Shaping a small helical binder against ribosome-binding factor A

A phenylalanine sits in a loop of our target, ribosome-binding factor A, with aromatic side chains from an 80-residue minibinder gathered around it. We follow variants of that binder step by step, each made from the running best and compared with it. All the structures are computer models, and every effect on binding is predicted from them rather than measured.

The target sequence is: MSSVKQKRLEGIIRKNISDIIQFEVKDADVGFVTITDVEVSNDHSYAKVYCTFLGKNARAQAGLRALNRAKGFIRSALSQRLSIRRTPELIFVIDETEEHGRHIDEIIRQIHKDDEPQTETAEDSESEE

The starting binder is: SSEEIKQFLLNMLKNARKELAKMETIKDLMKTYQKAFDEFGKAFKKYDDQLTDEQQDEYEKSWLQLRKEVREHLQKLKNQ

Modelled complex:
């Protein structure tokens, strides 16, 4: 299967899952979640759905559990929207890779620096040479 | 202060509520909400580490209420 067709399918699934979560999933424990990426297996049997939850890591785990409770509903809703023979099974994943974990920590540190740029970027003329 | 940041974030929800209440079609309501949701995510991410746990919970509760209102509005439009 060409990577162009795969990426198009992944984009369609990402958009539709995002809509289903926002407008149709009733479980409030899901919380504020963004679907950042979707990877569909080559045989289309499953789709890995990457999720970012706002808040602390414990909130993310609670949101993931809530998504998993709604997995069947979400897959059924997706199937109706796509009109394809087989809708992939959904695997919801918080980005738990080494890169994602370090990336989150780096974002937090960068936000702290950005939240302090007024000291550095507010630029008292006196702090310039 | 953290209280001023919380009020800023809550005010974004309040302003979006006013605009969403004016939407008269399913298409406009869904489009306007998704745009607002993207802005909520960006703003919250920028400031969330400056909020206490209680302030974060209060914000999430308020956002959930807004989403509930949007879903009810959407259902009313579907029933027309």
């Amino acid at each position: 299967m060409s990577s162009v067709k795969q990426k198009r399918l992944e984009g369609i699934i990402r958009k539709n899952i995002s809509d289903i979560i926002q407008f149709e999933v009733k479980d409030a424990d899901v919380g504020f979640v963004t679907i950042t990426d979707v990877e569909v297996s080559n045989d289309h049997s499953y789709a890995k759905v990457y999720c970012t939850f706002l808040g602390k890591n414990a909130r993310a785990q609670a949101g993931l559990r809530a998504l998993n409770r709604a997995k069947g509903f979400i897959r059924s809703a997706l199937s109706q929207r796509l009109s394809i023979r087989r809708t992939p099974e959904l695997i919801f994943v918080i980005d738990e890779t080494e890169e994602h974990g370090r990336h989150i920590d780096e974002i937090i540190r960068q936000i702290h620096k950005d939240d302090e740029p007024q000291t550095e970027t507010a630029e008292d003329s006196e702090s310039e040479e | 202060s953290s209280e001023e940041i919380k009020q800023f974030l809550l005010n974004m929800l309040k302003n979006a509520r006013k605009e969403l209440a004016k939407m008269e079609t399913i298409k406009d309501l869904m489009k306007t909400y998704q745009k607002a949701f993207d802005e909520f995510g960006k703003a919250f991410k920028k400031y969330d580490d400056q909020l206490t746990d209680e302030q974060q919970d209060e914000y999430e509760k308020s956002w959930l209420q807004l989403r509930k209102e949007v879903r009810e509005h959407l259902q009313k439009l579907k029933n027309q």

That loop residue is the target's Phe32, and the binder meets it with Phe37 and Phe40 from its second helix and Trp63 from its third. On one side lies a target helix bearing Asp19, Gln22 and Phe23, where the binder places Met30, Tyr33, Gln34 and Arg71. Elsewhere, binder Phe44 rests on target Leu54, while binder Asp53 and Glu60 form salt bridges with target Lys56 and Arg59, respectively.

Our first step changes the binder's aspartate 49 to glutamine and tryptophan 63 to methionine, and computed binding is essentially unchanged. Position 49 has no lasting contact with the target in either form. Trp63 lies against target Gly31 and Phe32, whereas the flexible methionine touches Phe32 and Leu54. The binder shifts, gaining some contacts and losing Tyr33's hydrogen bond to target Gln22. We keep the starting design.

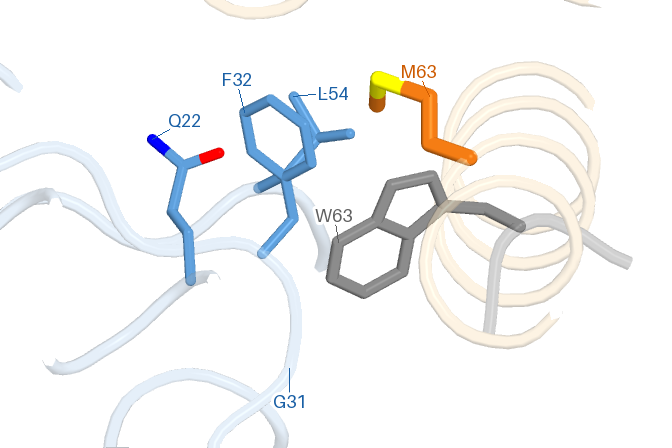
Tryptophan 63 to methionine, with the old side chain in gray, the new one in orange, and target Gln22, Gly31, Phe32 and Leu54 in blue. Here and below, any dashes link polar atoms that lie close in one sampled model; the discussion ignores those that don't recur across predictions.

Next come aspartate 53 to glutamate and leucine 64 to tryptophan, both in the third helix. The pair ranks far worse. Asp53 pairs with target Lys56, while Leu64 has no regular partner. Glutamate keeps the charge but lengthens the reach, and tryptophan adds considerable bulk. The variant cannot be placed reliably on the target, and we cannot separate the two effects.

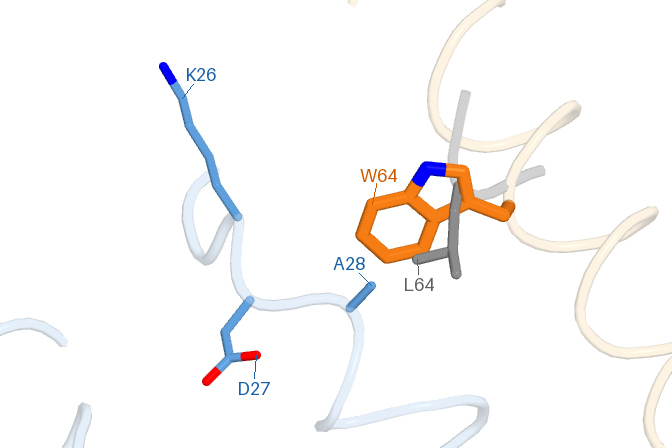
Leucine 64 to tryptophan, near target Lys26, Asp27 and Ala28.

With aspartate 48 to valine and arginine 67 to valine, computed binding goes down sharply. Asp48, in the second helix, does not engage the target, and Arg67, in the third, only grazes the target stretch from Ile21 to Gly31. A short, branched valine could cost reach or helix stability, but there is no dependable model of this complex to tell us.

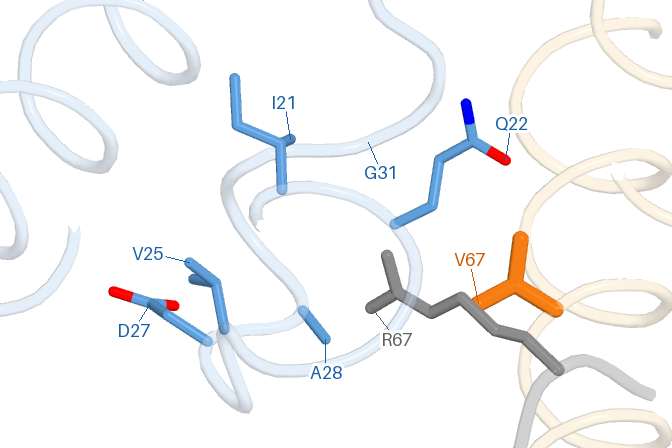
Arginine 67 to valine, with target Ile21, Gln22, Val25 and Gly31.

Leucine 64 to phenylalanine, on its own, is predicted to be severely damaging. The binder's placement becomes uncertain, and since the leucine has no steady contact to lose, the contacts do not explain the result. Perhaps a rigid ring does not fit here.

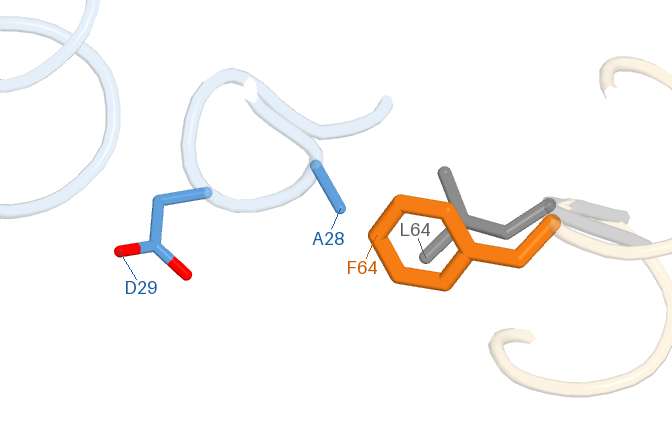
Leucine 64 to phenylalanine, laid onto the earlier pose beside target Ala28 and Asp29.

Farther along the third helix, leucine 74 to lysine ranks worse. The leucine just brushes target Phe23, and the lysine variant has no well-defined position on the target. A plausible reading is that the edge of that ring prefers a nonpolar neighbor to a charged one.

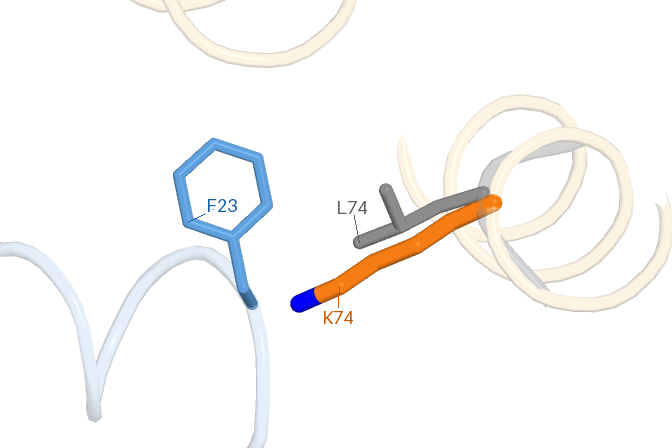
Leucine 74 to lysine, laid onto the earlier pose beside target Phe23.

Leucine 64 to tyrosine is predicted to destabilize the complex greatly, and again no reliable arrangement emerges. Tryptophan, phenylalanine and tyrosine have now all fared badly here, the latter two as single mutations. That suggests limited room for an aromatic side chain, with or without a polar group.

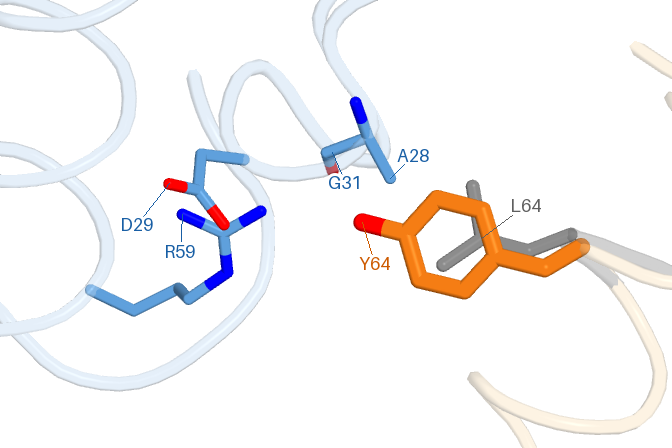
Leucine 64 to tyrosine, laid onto the earlier pose near target Ala28, Asp29, Gly31 and Arg59.

Now take phenylalanine 37 to tryptophan with arginine 71 to lysine. Computed binding goes down steeply. In the running best, Phe37 lies against target Gln22 and Phe32, and Arg71 touches target Phe23 while hydrogen bonding to the backbone of Ile21, Gln22 and Val25. Tryptophan needs more space, and lysine cannot reproduce arginine's spread of hydrogen bond donors. Either could matter, but the new contacts are too uncertain to read.

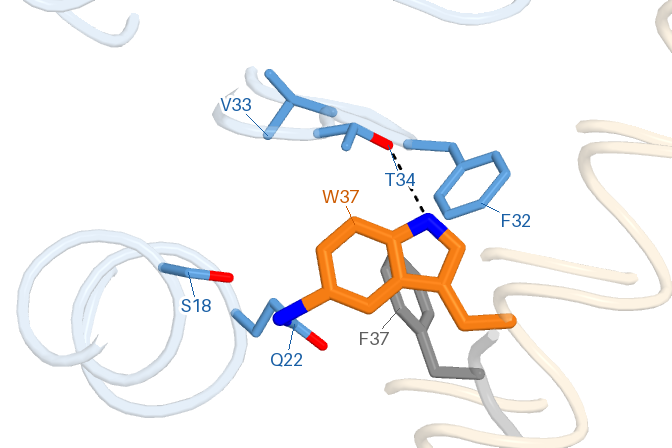
Phenylalanine 37 to tryptophan, among target Ser18, Gln22, Phe32, Val33 and Thr34.

Arginine 67 to tyrosine together with arginine 71 to glutamate ranks far worse, with no trustworthy bound structure. Both arginines face the target near the end of its Phe23 helix. Helix ends of this kind expose backbone carbonyls, which suit positive donors and would probably repel glutamate, though the step does not isolate either mutation.

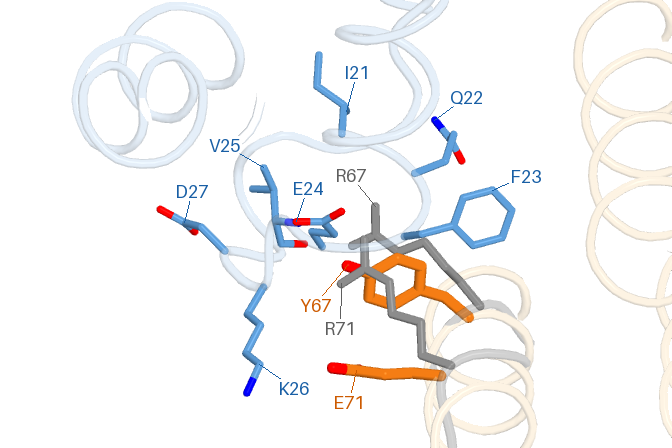
Arginine 67 to tyrosine and arginine 71 to glutamate, laid onto the earlier pose along target Ile21 through Asp27.

Lysine 46 to tyrosine with arginine 67 to valine is predicted to be highly damaging. Lys46, in the second helix, has no steady target contact, and the variant's placement is unresolved. Every variant lacking Arg67 has fallen far, which hints that it matters more than its light touch implies, although each carries another mutation too.

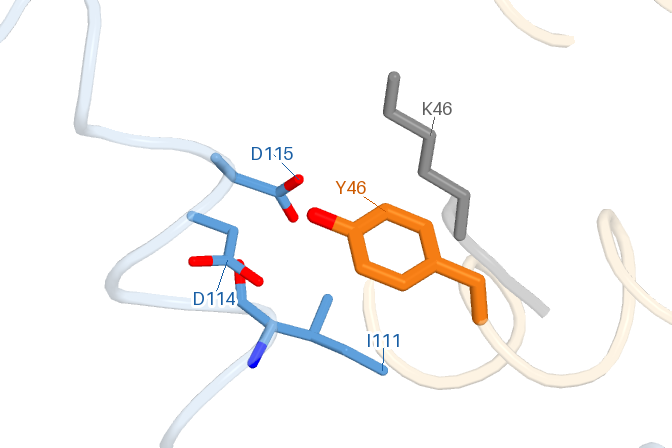
Lysine 46 to tyrosine, laid onto the earlier pose with target Ile111, Asp114 and Asp115.

With phenylalanine 37 to histidine, computed binding goes up by a large margin. Histidine keeps the contacts with target Gln22 and Phe32, adds one with Thr34, and hydrogen bonds to the backbone of Val33. The likely lesson is that this target strand offers a polar partner that phenylalanine cannot satisfy. Binder Leu64 and Arg67 now engage target Gly31, which Trp63 releases, and binder Gln34 loses its bond to target Asp19. This becomes the running best.

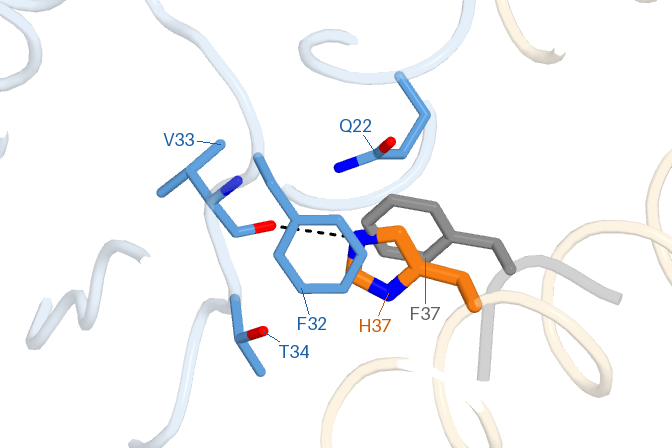
Phenylalanine 37 to histidine, with target Gln22, Phe32, Val33 and Thr34.

Arginine 71 to proline is predicted to destabilize the complex strongly. Proline touches target Phe23 and Lys26, but the arginine's hydrogen bonds to the target backbone at Ile21, Gln22 and Val25 are gone. The binder shifts, and its Tyr33, Glu60 and Arg67 lose hydrogen bonds as other contacts form. Proline may do harm both by lacking a donor and by distorting the third helix.

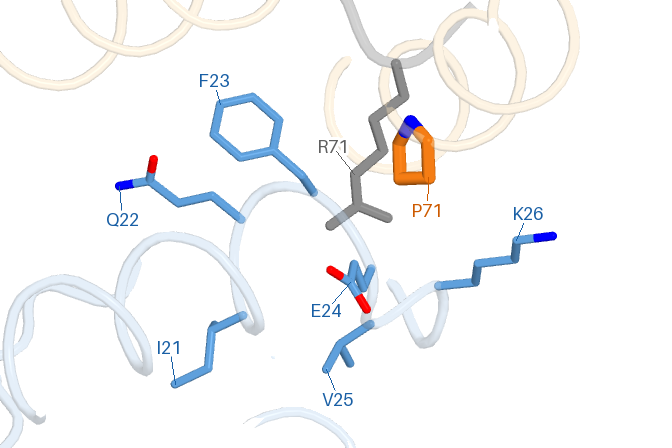
Arginine 71 to proline, beside target Ile21 through Lys26.

The next step combines histidine 37 to lysine with glutamate 60 to leucine, and it ranks better. Lysine preserves the packing against target Gln22 and Phe32 and the bond to the Val33 backbone, and it hydrogen bonds to Thr34. Leucine gives up glutamate's salt bridge to target Arg59 and its bond to the Phe32 backbone, lying instead against Leu54 and Arg59. Binder Lys45 also reaches target Leu54, and Arg67 takes over from Arg71 at the backbone of target Ile21 and Gln22. This step alone cannot divide the credit, and both mutations go forward.

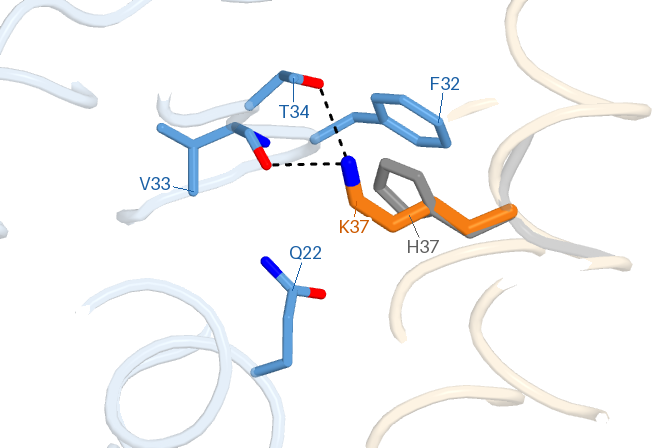
Histidine 37 to lysine, with the old binder laid onto the new pose by target Gln22, Phe32, Val33 and Thr34.

After aspartate 49 to tryptophan and aspartate 53 to serine, computed binding goes down. Position 49 still finds no lasting partner, while serine only skims target Lys56, where aspartate makes a salt bridge. Losing that charge pair is a reasonable explanation, though the tryptophan may contribute.

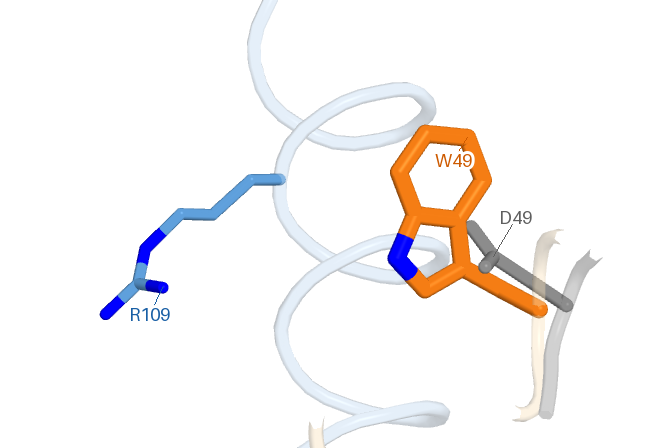
Aspartate 49 to tryptophan, with target Arg109.

Glutamate 24 to lysine plus aspartate 48 to glutamate is predicted to be tolerated, with no real gain. Position 24, in a binder loop, makes no steady contact with either charge, and position 48 loses only a faint touch on target Arg102. The running best stays as it is.

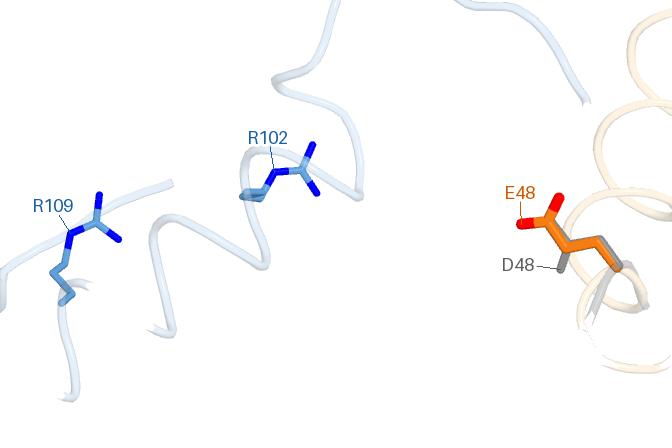
Aspartate 48 to glutamate, with target Arg102 and Arg109.

In the second helix, methionine 30 to histidine ranks worse. Methionine spans target Asp19 and Phe23, whereas histidine reaches only Phe23. Hydrogen bonds rearrange as well, with binder Tyr33 losing its bond to target Gln22 and Lys37 its bond to target Thr34. A flexible, nonpolar chain seems to fit this helix surface better than a polar ring.

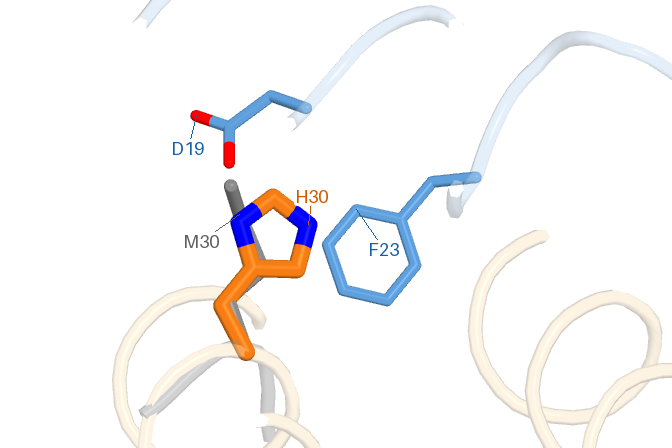
Methionine 30 to histidine, beside target Asp19 and Phe23.

Changing lysine 37 to histidine, with Leu60 retained, leaves computed binding about level. Histidine packs against target Thr34 instead of hydrogen bonding to it, and both side chains bond to the Val33 backbone. That shared bond may be what counts, and the earlier paired gain probably owes more to Leu60. We continue with Lys37.

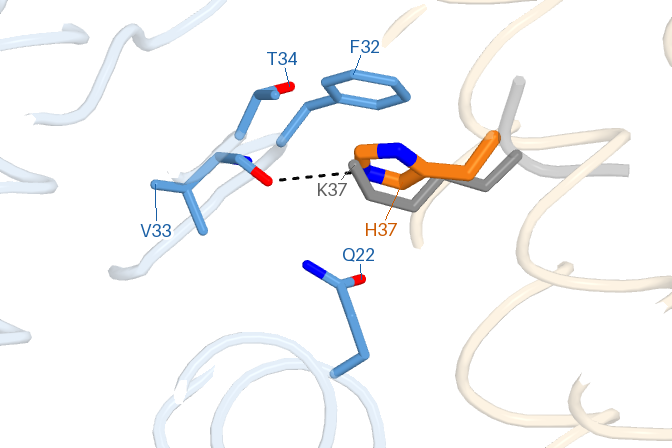
Lysine 37 to histidine, with target Gln22, Phe32, Val33 and Thr34.

Leucine 60 to aspartate is predicted to be very damaging. Leucine nestles against target Leu54 and Arg59, but the aspartate variant cannot be positioned with confidence. Charge alone is an unlikely cause, since glutamate pairs with that arginine in earlier designs. Aspartate may be too short to do the same and too polar to replace leucine's packing.

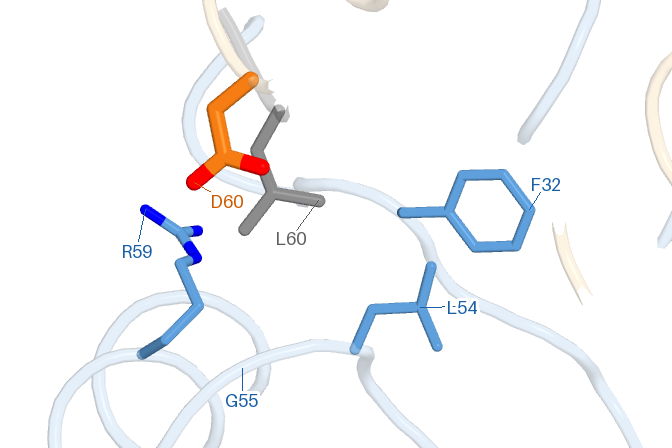
Leucine 60 to aspartate, laid onto the earlier pose near target Phe32, Leu54, Gly55 and Arg59.

At the same position, leucine 60 to phenylalanine ranks far worse. The ring keeps contact with target Arg59 but loses Leu54. Farther away, binder Met30 comes off target Asp19, and Tyr33 loses its bond to target Gln22. Being hydrophobic is apparently not enough here without a suitable shape.

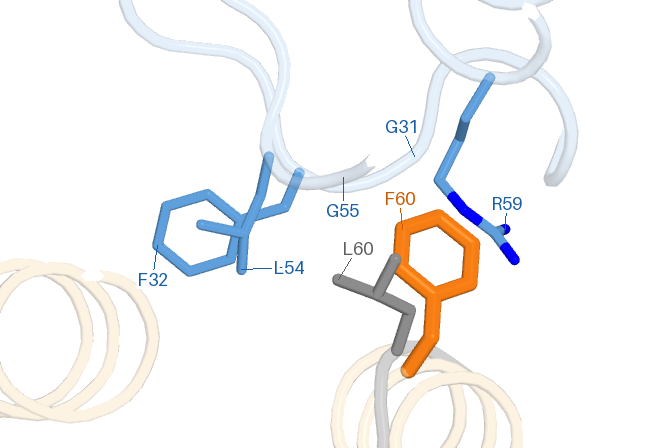
Leucine 60 to phenylalanine, among target Gly31, Phe32, Leu54, Gly55 and Arg59.

Glutamine 34 to tyrosine with valine 70 to threonine is predicted to stabilize the complex. Gln34 has no steady contact in the running best. Tyrosine lays its ring against target Gln22 and Phe23 and hydrogen bonds to the Asp19 side chain and the backbone of Ser18 and Asp19. In the third helix, threonine touches target Phe23 just as the similarly shaped valine does. The contacts point toward the tyrosine, but neither mutation is tested alone, and both are kept.

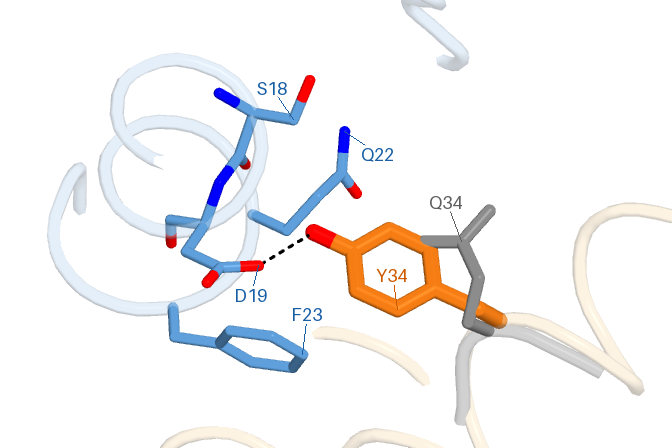
Glutamine 34 to tyrosine, with target Ser18, Asp19, Gln22 and Phe23.

That gives us the best design of the series, which carries Tyr34, Lys37, Leu60 and Thr70. It ranks far better than the start, and its interface is predicted with confidence.

Its sequence is: SSEEIKQFLLNMLKNARKELAKMETIKDLMKTYYKAKDEFGKAFKKYDDQLTDEQQDEYLKSWLQLRKETREHLQKLKNQ

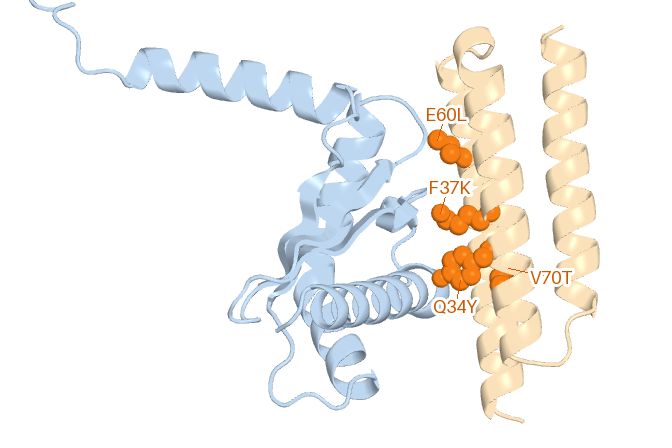
The whole final complex, with the target in pale blue, the binder in pale orange, and the side chains that differ from the start as orange spheres.

So what does this target want from a binder? Around its Phe32, the predictions favor a design with aromatic cover from binder Phe40 and Trp63, and with histidine or lysine at position 37 to pack while bonding to the target's Val33 backbone. Along the target's Phe23 helix, they favor flexible Met30 and nonpolar Leu74, with Tyr33 and Tyr34 supplying both rings and hydrogen bonds, and Thr70 alongside. They favor keeping arginines at binder positions 67 and 71, by the backbone at the end of that helix. Across the site, they favor leucine at 60 against target Leu54, and aspartate at 53 opposite target Lys56.

The same predictions argue against aromatic rings at binder position 64, aspartate or phenylalanine at 60, histidine at 30, lysine at 74 and proline at 71, and they counsel caution about any replacement of the two arginines. Overall, they favor nonpolar side chains sized to fit the target's hydrophobic patches, with hydrogen bonding groups wherever its backbone lies within reach.